# Minibinder mutations at the surface of a soybean Fe-S metabolism domain

Target, an Fe-S metabolism associated domain-containing protein from Glycine subgen. Soja: MFYLITMTNNALLTTSSFSSAKFSLFRKPNTFTINSNILCSESKLAHKLTSLTSEFTSLTQPIDRVKRLLHYASLLPHFADNERIPANRVGGCASQVWVVAEVDERRRMRFRADSDSEISKGFCWCLVWILDGAKPEEVLSVHRDDLANINVGLGMSLKAHSRTNTWHNVLFSMQTAAKGFLL

Starting design, a 64-residue minibinder: EPEDFSLSQFKDIFEFLFELAEEDGSLTEKSIDFLKKQIGKFKDNPEVYERLIKRIDKFKSKVS

Co-folded model of the target and the binder:
């Protein structure tokens, strides 16, 4: 019945729109770029961490947090049956969790994950959304305390839960894979 | 389309909701209604359905 929950909000999905997005086939001439020393650009990864924390914190009722997490679980792409193998298994999780990691031609991480637990699938979606497309070095920069902020938003901050261990073990698995792709 | 949730998947979701409600200090009527709607697909298995209903009702009486 969770699918029916998402269907009750489909009123705007039936709007047909033809928007012509003008895409320039010609590059503008390069102007001289003033050498700017931007000390740092805001990390897309750091923004995603903050966004998820704010999102779950704004859901004041436990049921709404669970529904949002289950919605995210439903967004996980299909995971191939032949990839549910011991080599891809995340250790130390109460549920079965699998992670596959690759790097694309631009040295950006590509993650896929799955679980036999809907709650763990929601955790997997959040971590994949945060870390997919990041460079291996950026994936390694994530600290357990960054996940603790999201866990506070979920209402998990008061006790060590087995589900908190799932977050940390999945992150550790993704980071272990990222180490294999360092230059 | 896959089935919504198996019995074991529902127990996982139910236990997580219970943990969050305990930490928050409340179990809302909205949460109970959601759980009761989700177990509706087990009505054709009365043993399973009655077990889940009793667990939900016991839950409500503990956190009132």

## The site

On the target, the site combined a helix bearing the hydrophobic residues P62, I63, V66 and L70 alongside K67, a loop-to-helix junction at D116–I119, and a stretch from G155 to R163. The starting binder laid I13, F16, L17 and L20 of helix 1 against this surface, while its D12 and E19 formed salt bridges with target R163. Binder F5, in the N-terminal loop, and Q9 rested on target E118, and F34 of helix 2 lay against target I63 and K67.

All structures and effects were computed by comparing modelled interfaces, and none was measured. Each trial placed mutations in the parent sequence, meaning the best design up to that point, and was judged against it.

## The face of helix 1 and neighbouring positions

Trial 1 evaluated I13M with E19P, and the predicted effect on binding was unfavorable. In the parent, I13 had packed against target L70, E118 and I119, and E19 had paired with R163. The variant could not be placed reliably on the target, so its contacts were unknown. Proline removes the charge and tends to disrupt a helix, while methionine is more flexible than isoleucine. Either could have contributed.

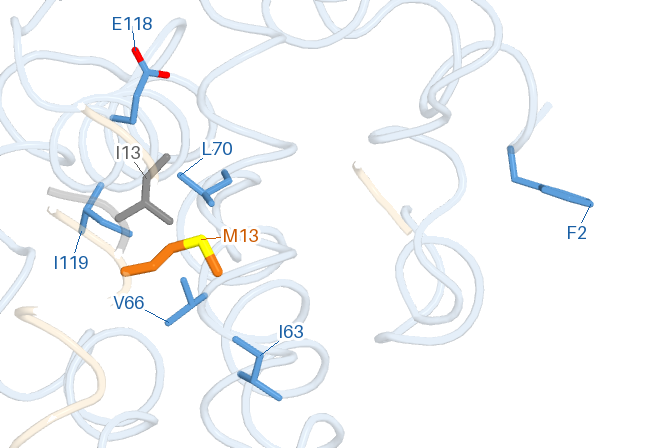
I13M near target L70, E118 and I119, with the old side chain in gray, the new one in orange and target residues in blue. Here and below, any dashes link polar atoms that lie close in one sampled model; a bond that most other predictions lack is treated as absent in the text.

In trial 2, the I13L/F16E variant, the modelled interaction was weakened. F16 had occupied a largely hydrophobic patch formed by target V66, L69, I119, F123 and M156, with R163 alongside. No dependable pose emerged for the variant. Burying a carboxylate in such a patch would probably be costly, although the effect could not be separated from the change of shape at position 13.

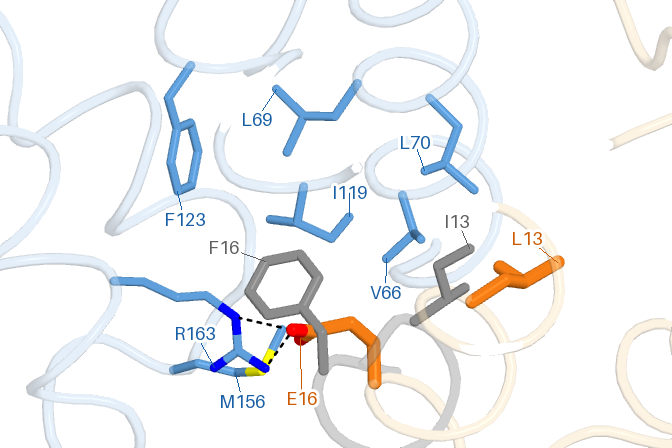
F16E and I13L with target V66, L69, L70, I119, F123, M156 and R163.

The A21R/E23I form of the binder, in trial 3, was predicted to grip the target less tightly. Both positions lay at the margin of helix 1's footprint: A21 grazed target P62, and E23 brushed G155, M156, S157 and K159. The variant's placement was uncertain, and such faint original contacts did not explain the loss.

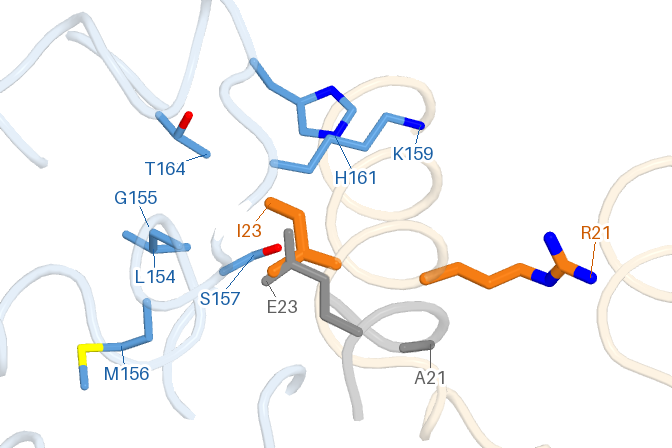
E23I and A21R with target L154–S157, K159, H161 and T164.

In trial 4, F16H/K30D showed reduced predicted binding, again without a trustworthy pose. Histidine keeps a ring at position 16 but is smaller and more polar than phenylalanine, so it may have suited the hydrophobic patch poorly. K30D also reversed a charge on helix 2, at a residue that had only skimmed target I63.

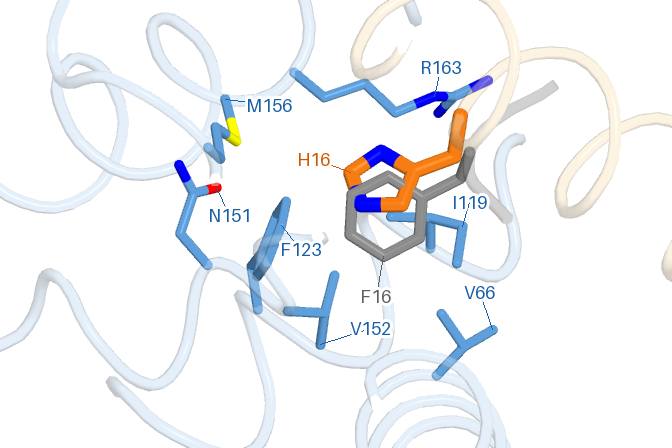
F16H with target V66, I119, F123, M156 and R163.

In the modelled complex of trial 5, Q9Y/S31I bound less favorably than the parent. Q9 of helix 1 had packed on target E118, and S31 of helix 2 had scarcely reached I63. Both mutations put bulkier, more hydrophobic side chains in place of polar ones, but with no settled pose the cause remained open. The starting design was still the parent.

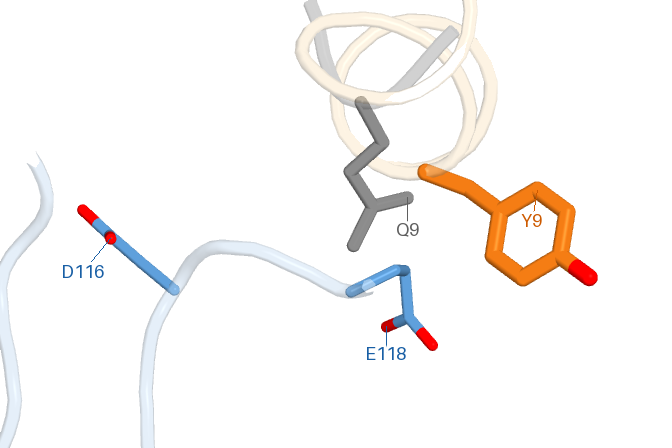
Q9Y beside target D116 and E118.

## The D116–I119 junction and the helix 2 flank

Trial 6 evaluated D12E with Q38N, and the prediction was strongly favorable. D12 had hydrogen-bonded to target S117 and engaged R163. E12 kept a bond to S117, packed along S117–I119 and formed hydrogen bonds to the backbone of E118 and I119. Those residues begin a helix, where exposed backbone NH groups make good partners for a carboxylate, and the extra methylene plausibly brought them within reach.

The binder also shifted, giving up the contacts of F16 with target L69, L17 with V66 and L20 with G155. Position 38 in helix 2 had no persistent contact before or after, which pointed to D12E without isolating it. Both mutations were carried forward.

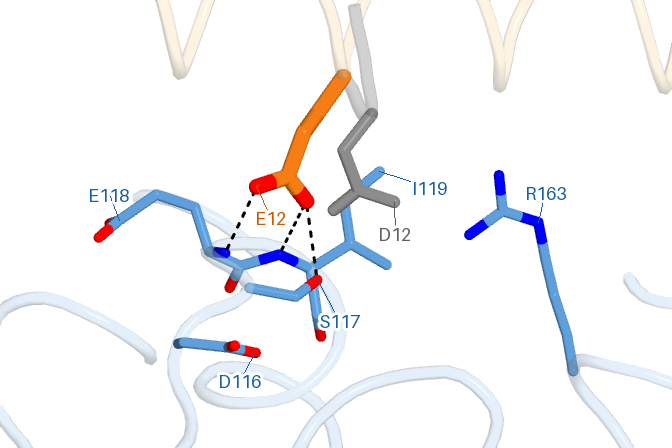
D12E with target D116, S117, E118, I119 and R163.

In trial 7, the S8K/K30Y variant, the computed interaction was strengthened. S8 of helix 1 had made no lasting contact, whereas K8 reached the backbone of target D116 and packed on E118, an acidic neighbourhood suited to lysine. In the shifted pose, K30 had packed on target Q61 and I63 and formed a salt bridge with D64. Y30 kept the I63 packing and hydrogen-bonded to K67 instead.

Elsewhere, binder F16 gained contact with I63, while L20 left P62 and F34 drew away from I63 and K67. The new contacts apparently outweighed the losses, and both mutations entered the parent sequence.

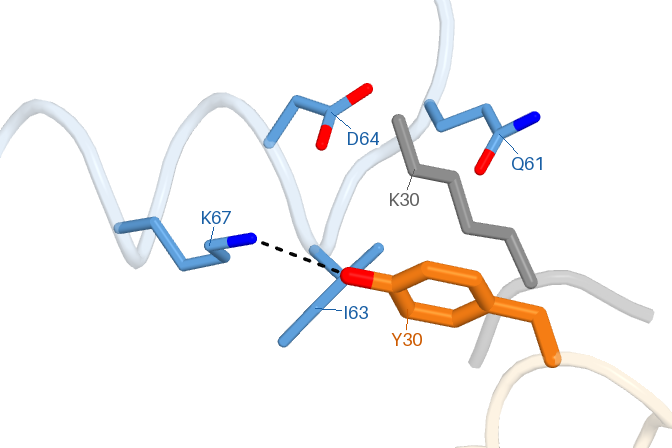
K30Y with target Q61, I63, D64 and K67.

The F34Y/L35M form, in trial 8, was expected to grip the target more tightly. F34 of helix 2 now only grazed target K67, but Y34 packed against it. A tyrosine ring can lie along a lysine's aliphatic stem while its hydroxyl tolerates the polar surroundings. Neither L35 nor M35 held a steady contact, so any contribution there was probably indirect. The pair was retained.

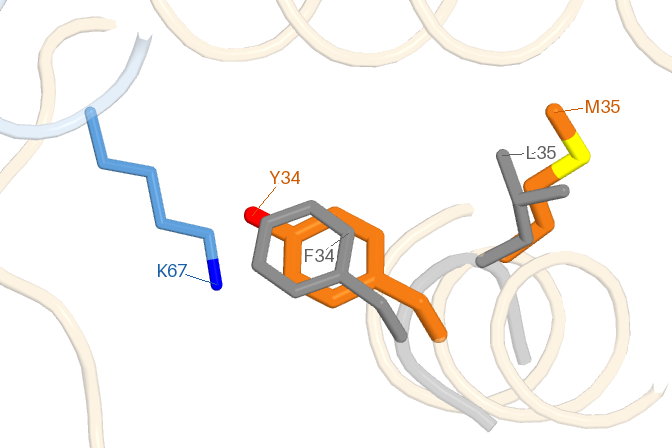
F34Y and L35M with target K67.

## The N-terminal loop and the polar contacts of helix 1

In trial 9, F5I/E12Y showed greatly reduced predicted binding. Loop residue F5, which in the parent now packed on target K67 and L70, lost steady contact as isoleucine, and the salt bridge from binder E3 to K67 disappeared too. Y12 packed on target V66, L70 and I119 but lacked glutamate's backbone hydrogen bonds. The added hydrophobic contact apparently could not offset the losses at both sites.

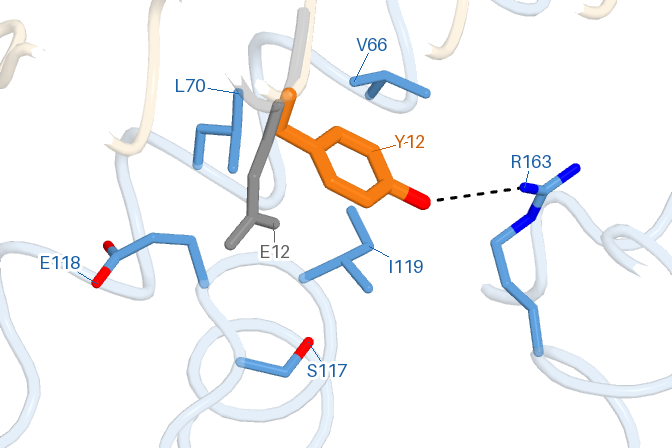
E12Y with target V66, L70, S117–I119 and R163.

In the modelled complex of trial 10, F5Q/Y34F bound far less favorably than the parent. Both original residues had packed on target K67, and F5 also on L70. The variant yielded no reliable pose. Earlier parents had accommodated phenylalanine at 34, so losing the ring at 5 was the likelier cause, in keeping with trial 9, though this was not tested alone.

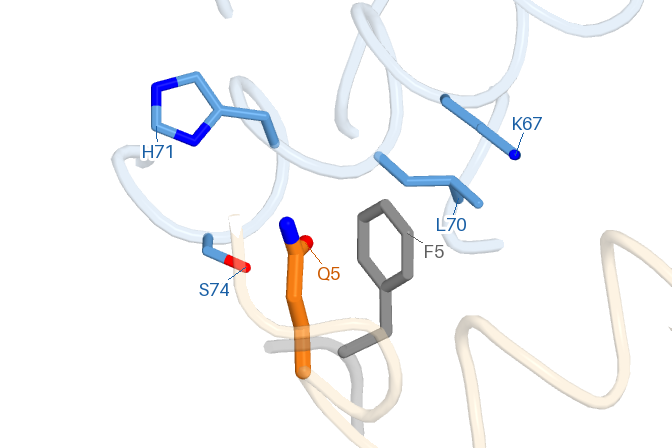
F5Q, with the variant laid onto the earlier design's pose, near target K67, L70, H71 and S74.

Trial 11 evaluated E3I with E19Y, and the prediction was strongly unfavorable. I3 packed on target H71 in place of the salt bridge to K67. E19 had hydrogen-bonded to target S157, packed on K159 and paired with R163. Y19 instead lay on K159 and A160 and bonded to the K159 backbone. Binder E12 gained packing on I119, but F16 lost R163. Neutral side chains seemed to be poor substitutes for acids facing these basic residues.

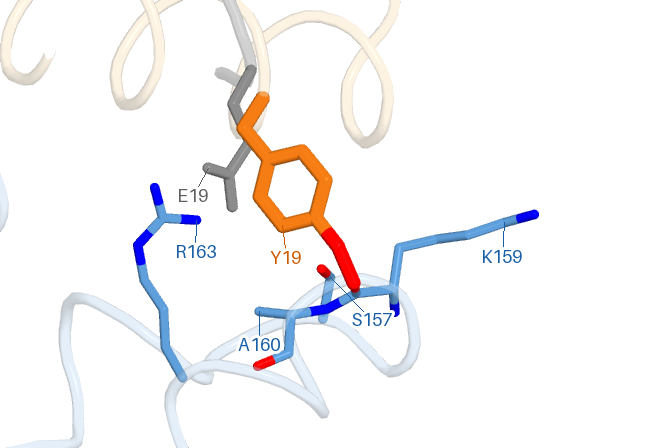
E19Y with target S157, K159, A160 and R163.

In trial 12, the E3P/K8D variant, the predicted interaction was weakened. P3 lacked the salt bridge to target K67 and only brushed H71. D8 lost the hydrogen bond to the D116 backbone and hardly met E118. Aspartate was probably too short to replace lysine, and its charge may have been repelled by this acidic segment.

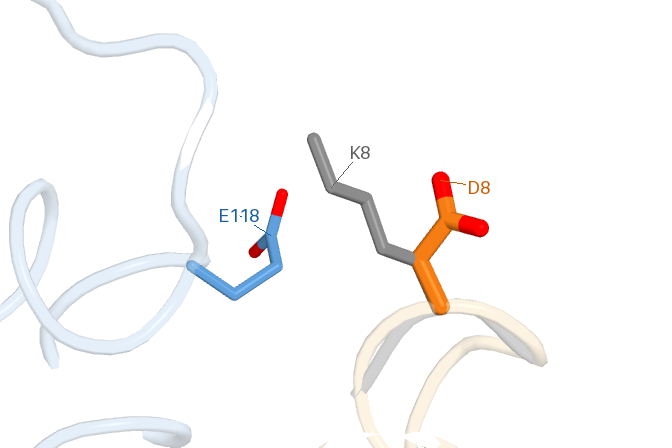
K8D near target E118, with the old binder laid onto the new pose.

## Helix 1 between the junction and the L154–R163 stretch

The E12L/E23L form, in trial 13, was modelled as gripping the target less tightly. L12 still packed on target E118, but its side chain could not hydrogen-bond to the backbone. L23, replacing a glutamate with only marginal contacts, packed on target L154, as did binder F16 and L20, while Y30 lost I63. The new hydrophobic cluster seemingly did not repay these losses.

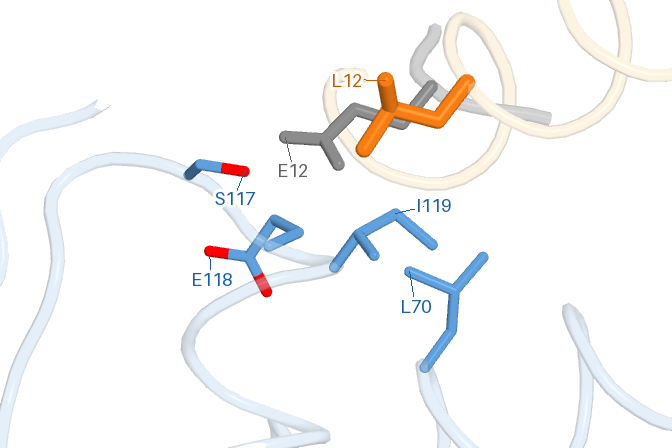
E12L with target L70, S117, E118 and I119.

In trial 14, L17V/E19L showed sharply reduced predicted binding. V17 preserved leucine's packing on target I63, but L19 kept none of the contacts with S157, K159 and R163. Binder F16 also lost R163, and Y30 its bond to K67. New contacts from binder E12 to S117 and I119, and from I13 to I63, did not compensate. The missing carboxylate at 19 was the most plausible cause.

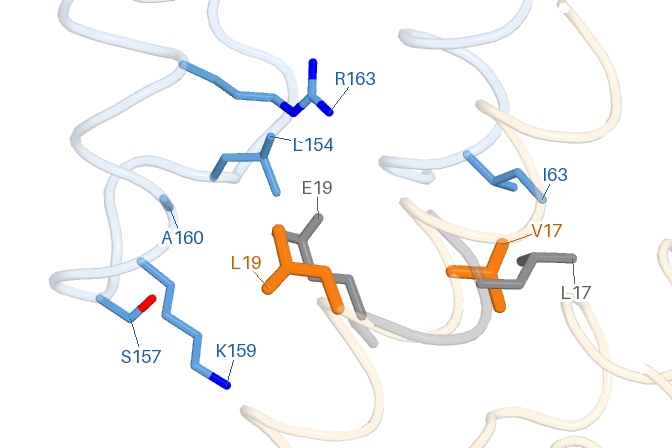
E19L and L17V with target I63, L154, S157, K159, A160 and R163.

In the modelled complex of trial 15, E12F/E19R bound less favorably than the parent. Like tyrosine before it, F12 exchanged the backbone hydrogen bonds for packing on target V66, L70 and I119. R19 packed on L158 rather than engaging S157, K159 and R163, as might be expected of a positive charge near basic residues. Binder F16 again lost R163.

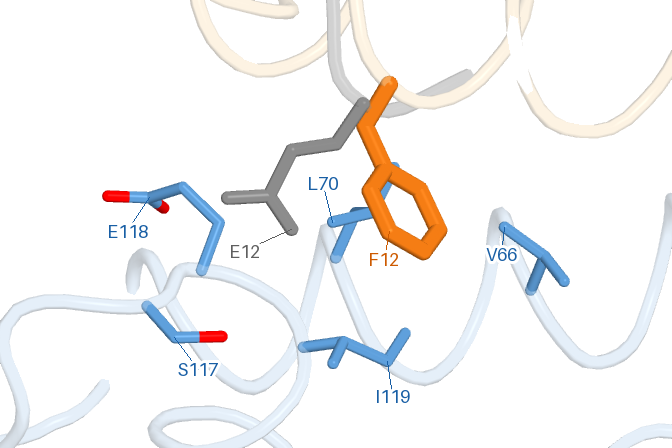
E12F with target V66, L70 and S117–I119.

Trial 16 evaluated E12N with E19K, and the predicted effect was strongly unfavorable. No credible pose was obtained. Asparagine is shorter than glutamate and uncharged, and lysine reversed the charge that had faced target R163, so both polar anchors of helix 1 were probably compromised.

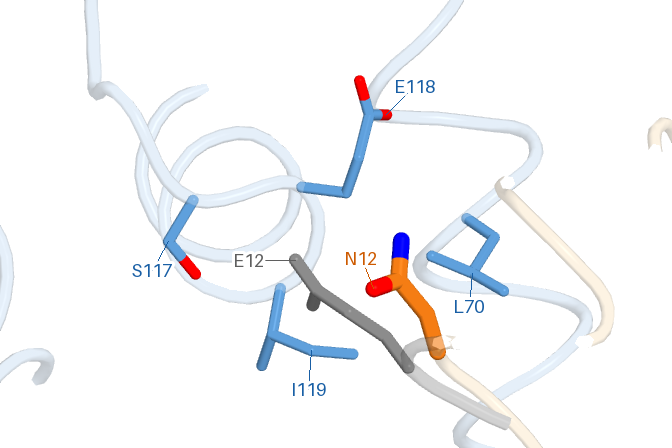
E12N with target L70, S117, E118 and I119.

## The complete interface

The best design overall came from trial 8 and carried S8K, D12E, K30Y, F34Y, L35M and Q38N. Its interface was modelled with confidence, and it was predicted to bind far better than the starting design.

Final sequence: EPEDFSLKQFKEIFEFLFELAEEDGSLTEYSIDYMKKNIGKFKDNPEVYERLIKRIDKFKSKVS

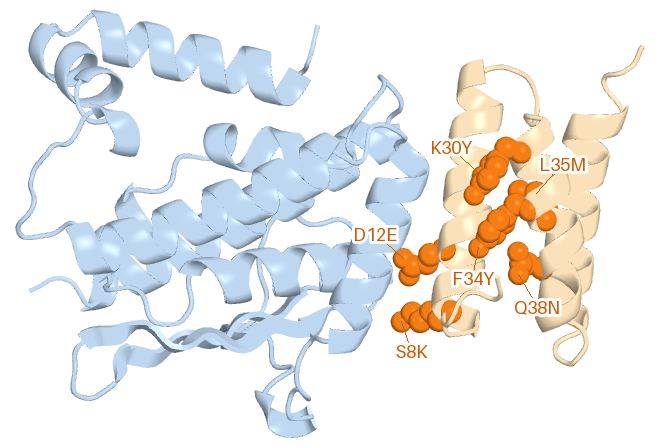
The whole final complex, with the target in pale blue, the binder in pale orange and side chains that differ from the start as orange spheres.

## What the predictions favor at this site

The predictions favored a hydrophobic helix face held between acidic anchors. At its centre, binder I13 packed on target L70, L17 on I63, and F16 on P62, I63, V66 and R163. On one side, a glutamate at 12 reached the backbone of target E118 and I119. On the other, a glutamate at 19 engaged S157, K159 and R163.

Around this core, the models favored a long, basic residue at binder position 8, facing target D116 and E118, and a glutamine at 9, hydrogen-bonding to S74, E118 and the L70 backbone. Target K67 was best served by an acid at 3, a phenylalanine at 5 that also covered L70, and tyrosines at 30 and 34.

The predictions argued against polar residues at 16, an acid at 8, loss of the ring at 5, and removal of the charge at 3, 12 or 19, even where the replacement gained packing. Because every trial changed a pair of residues, these preferences were inferred from contacts and recurring patterns rather than shown for any single mutation.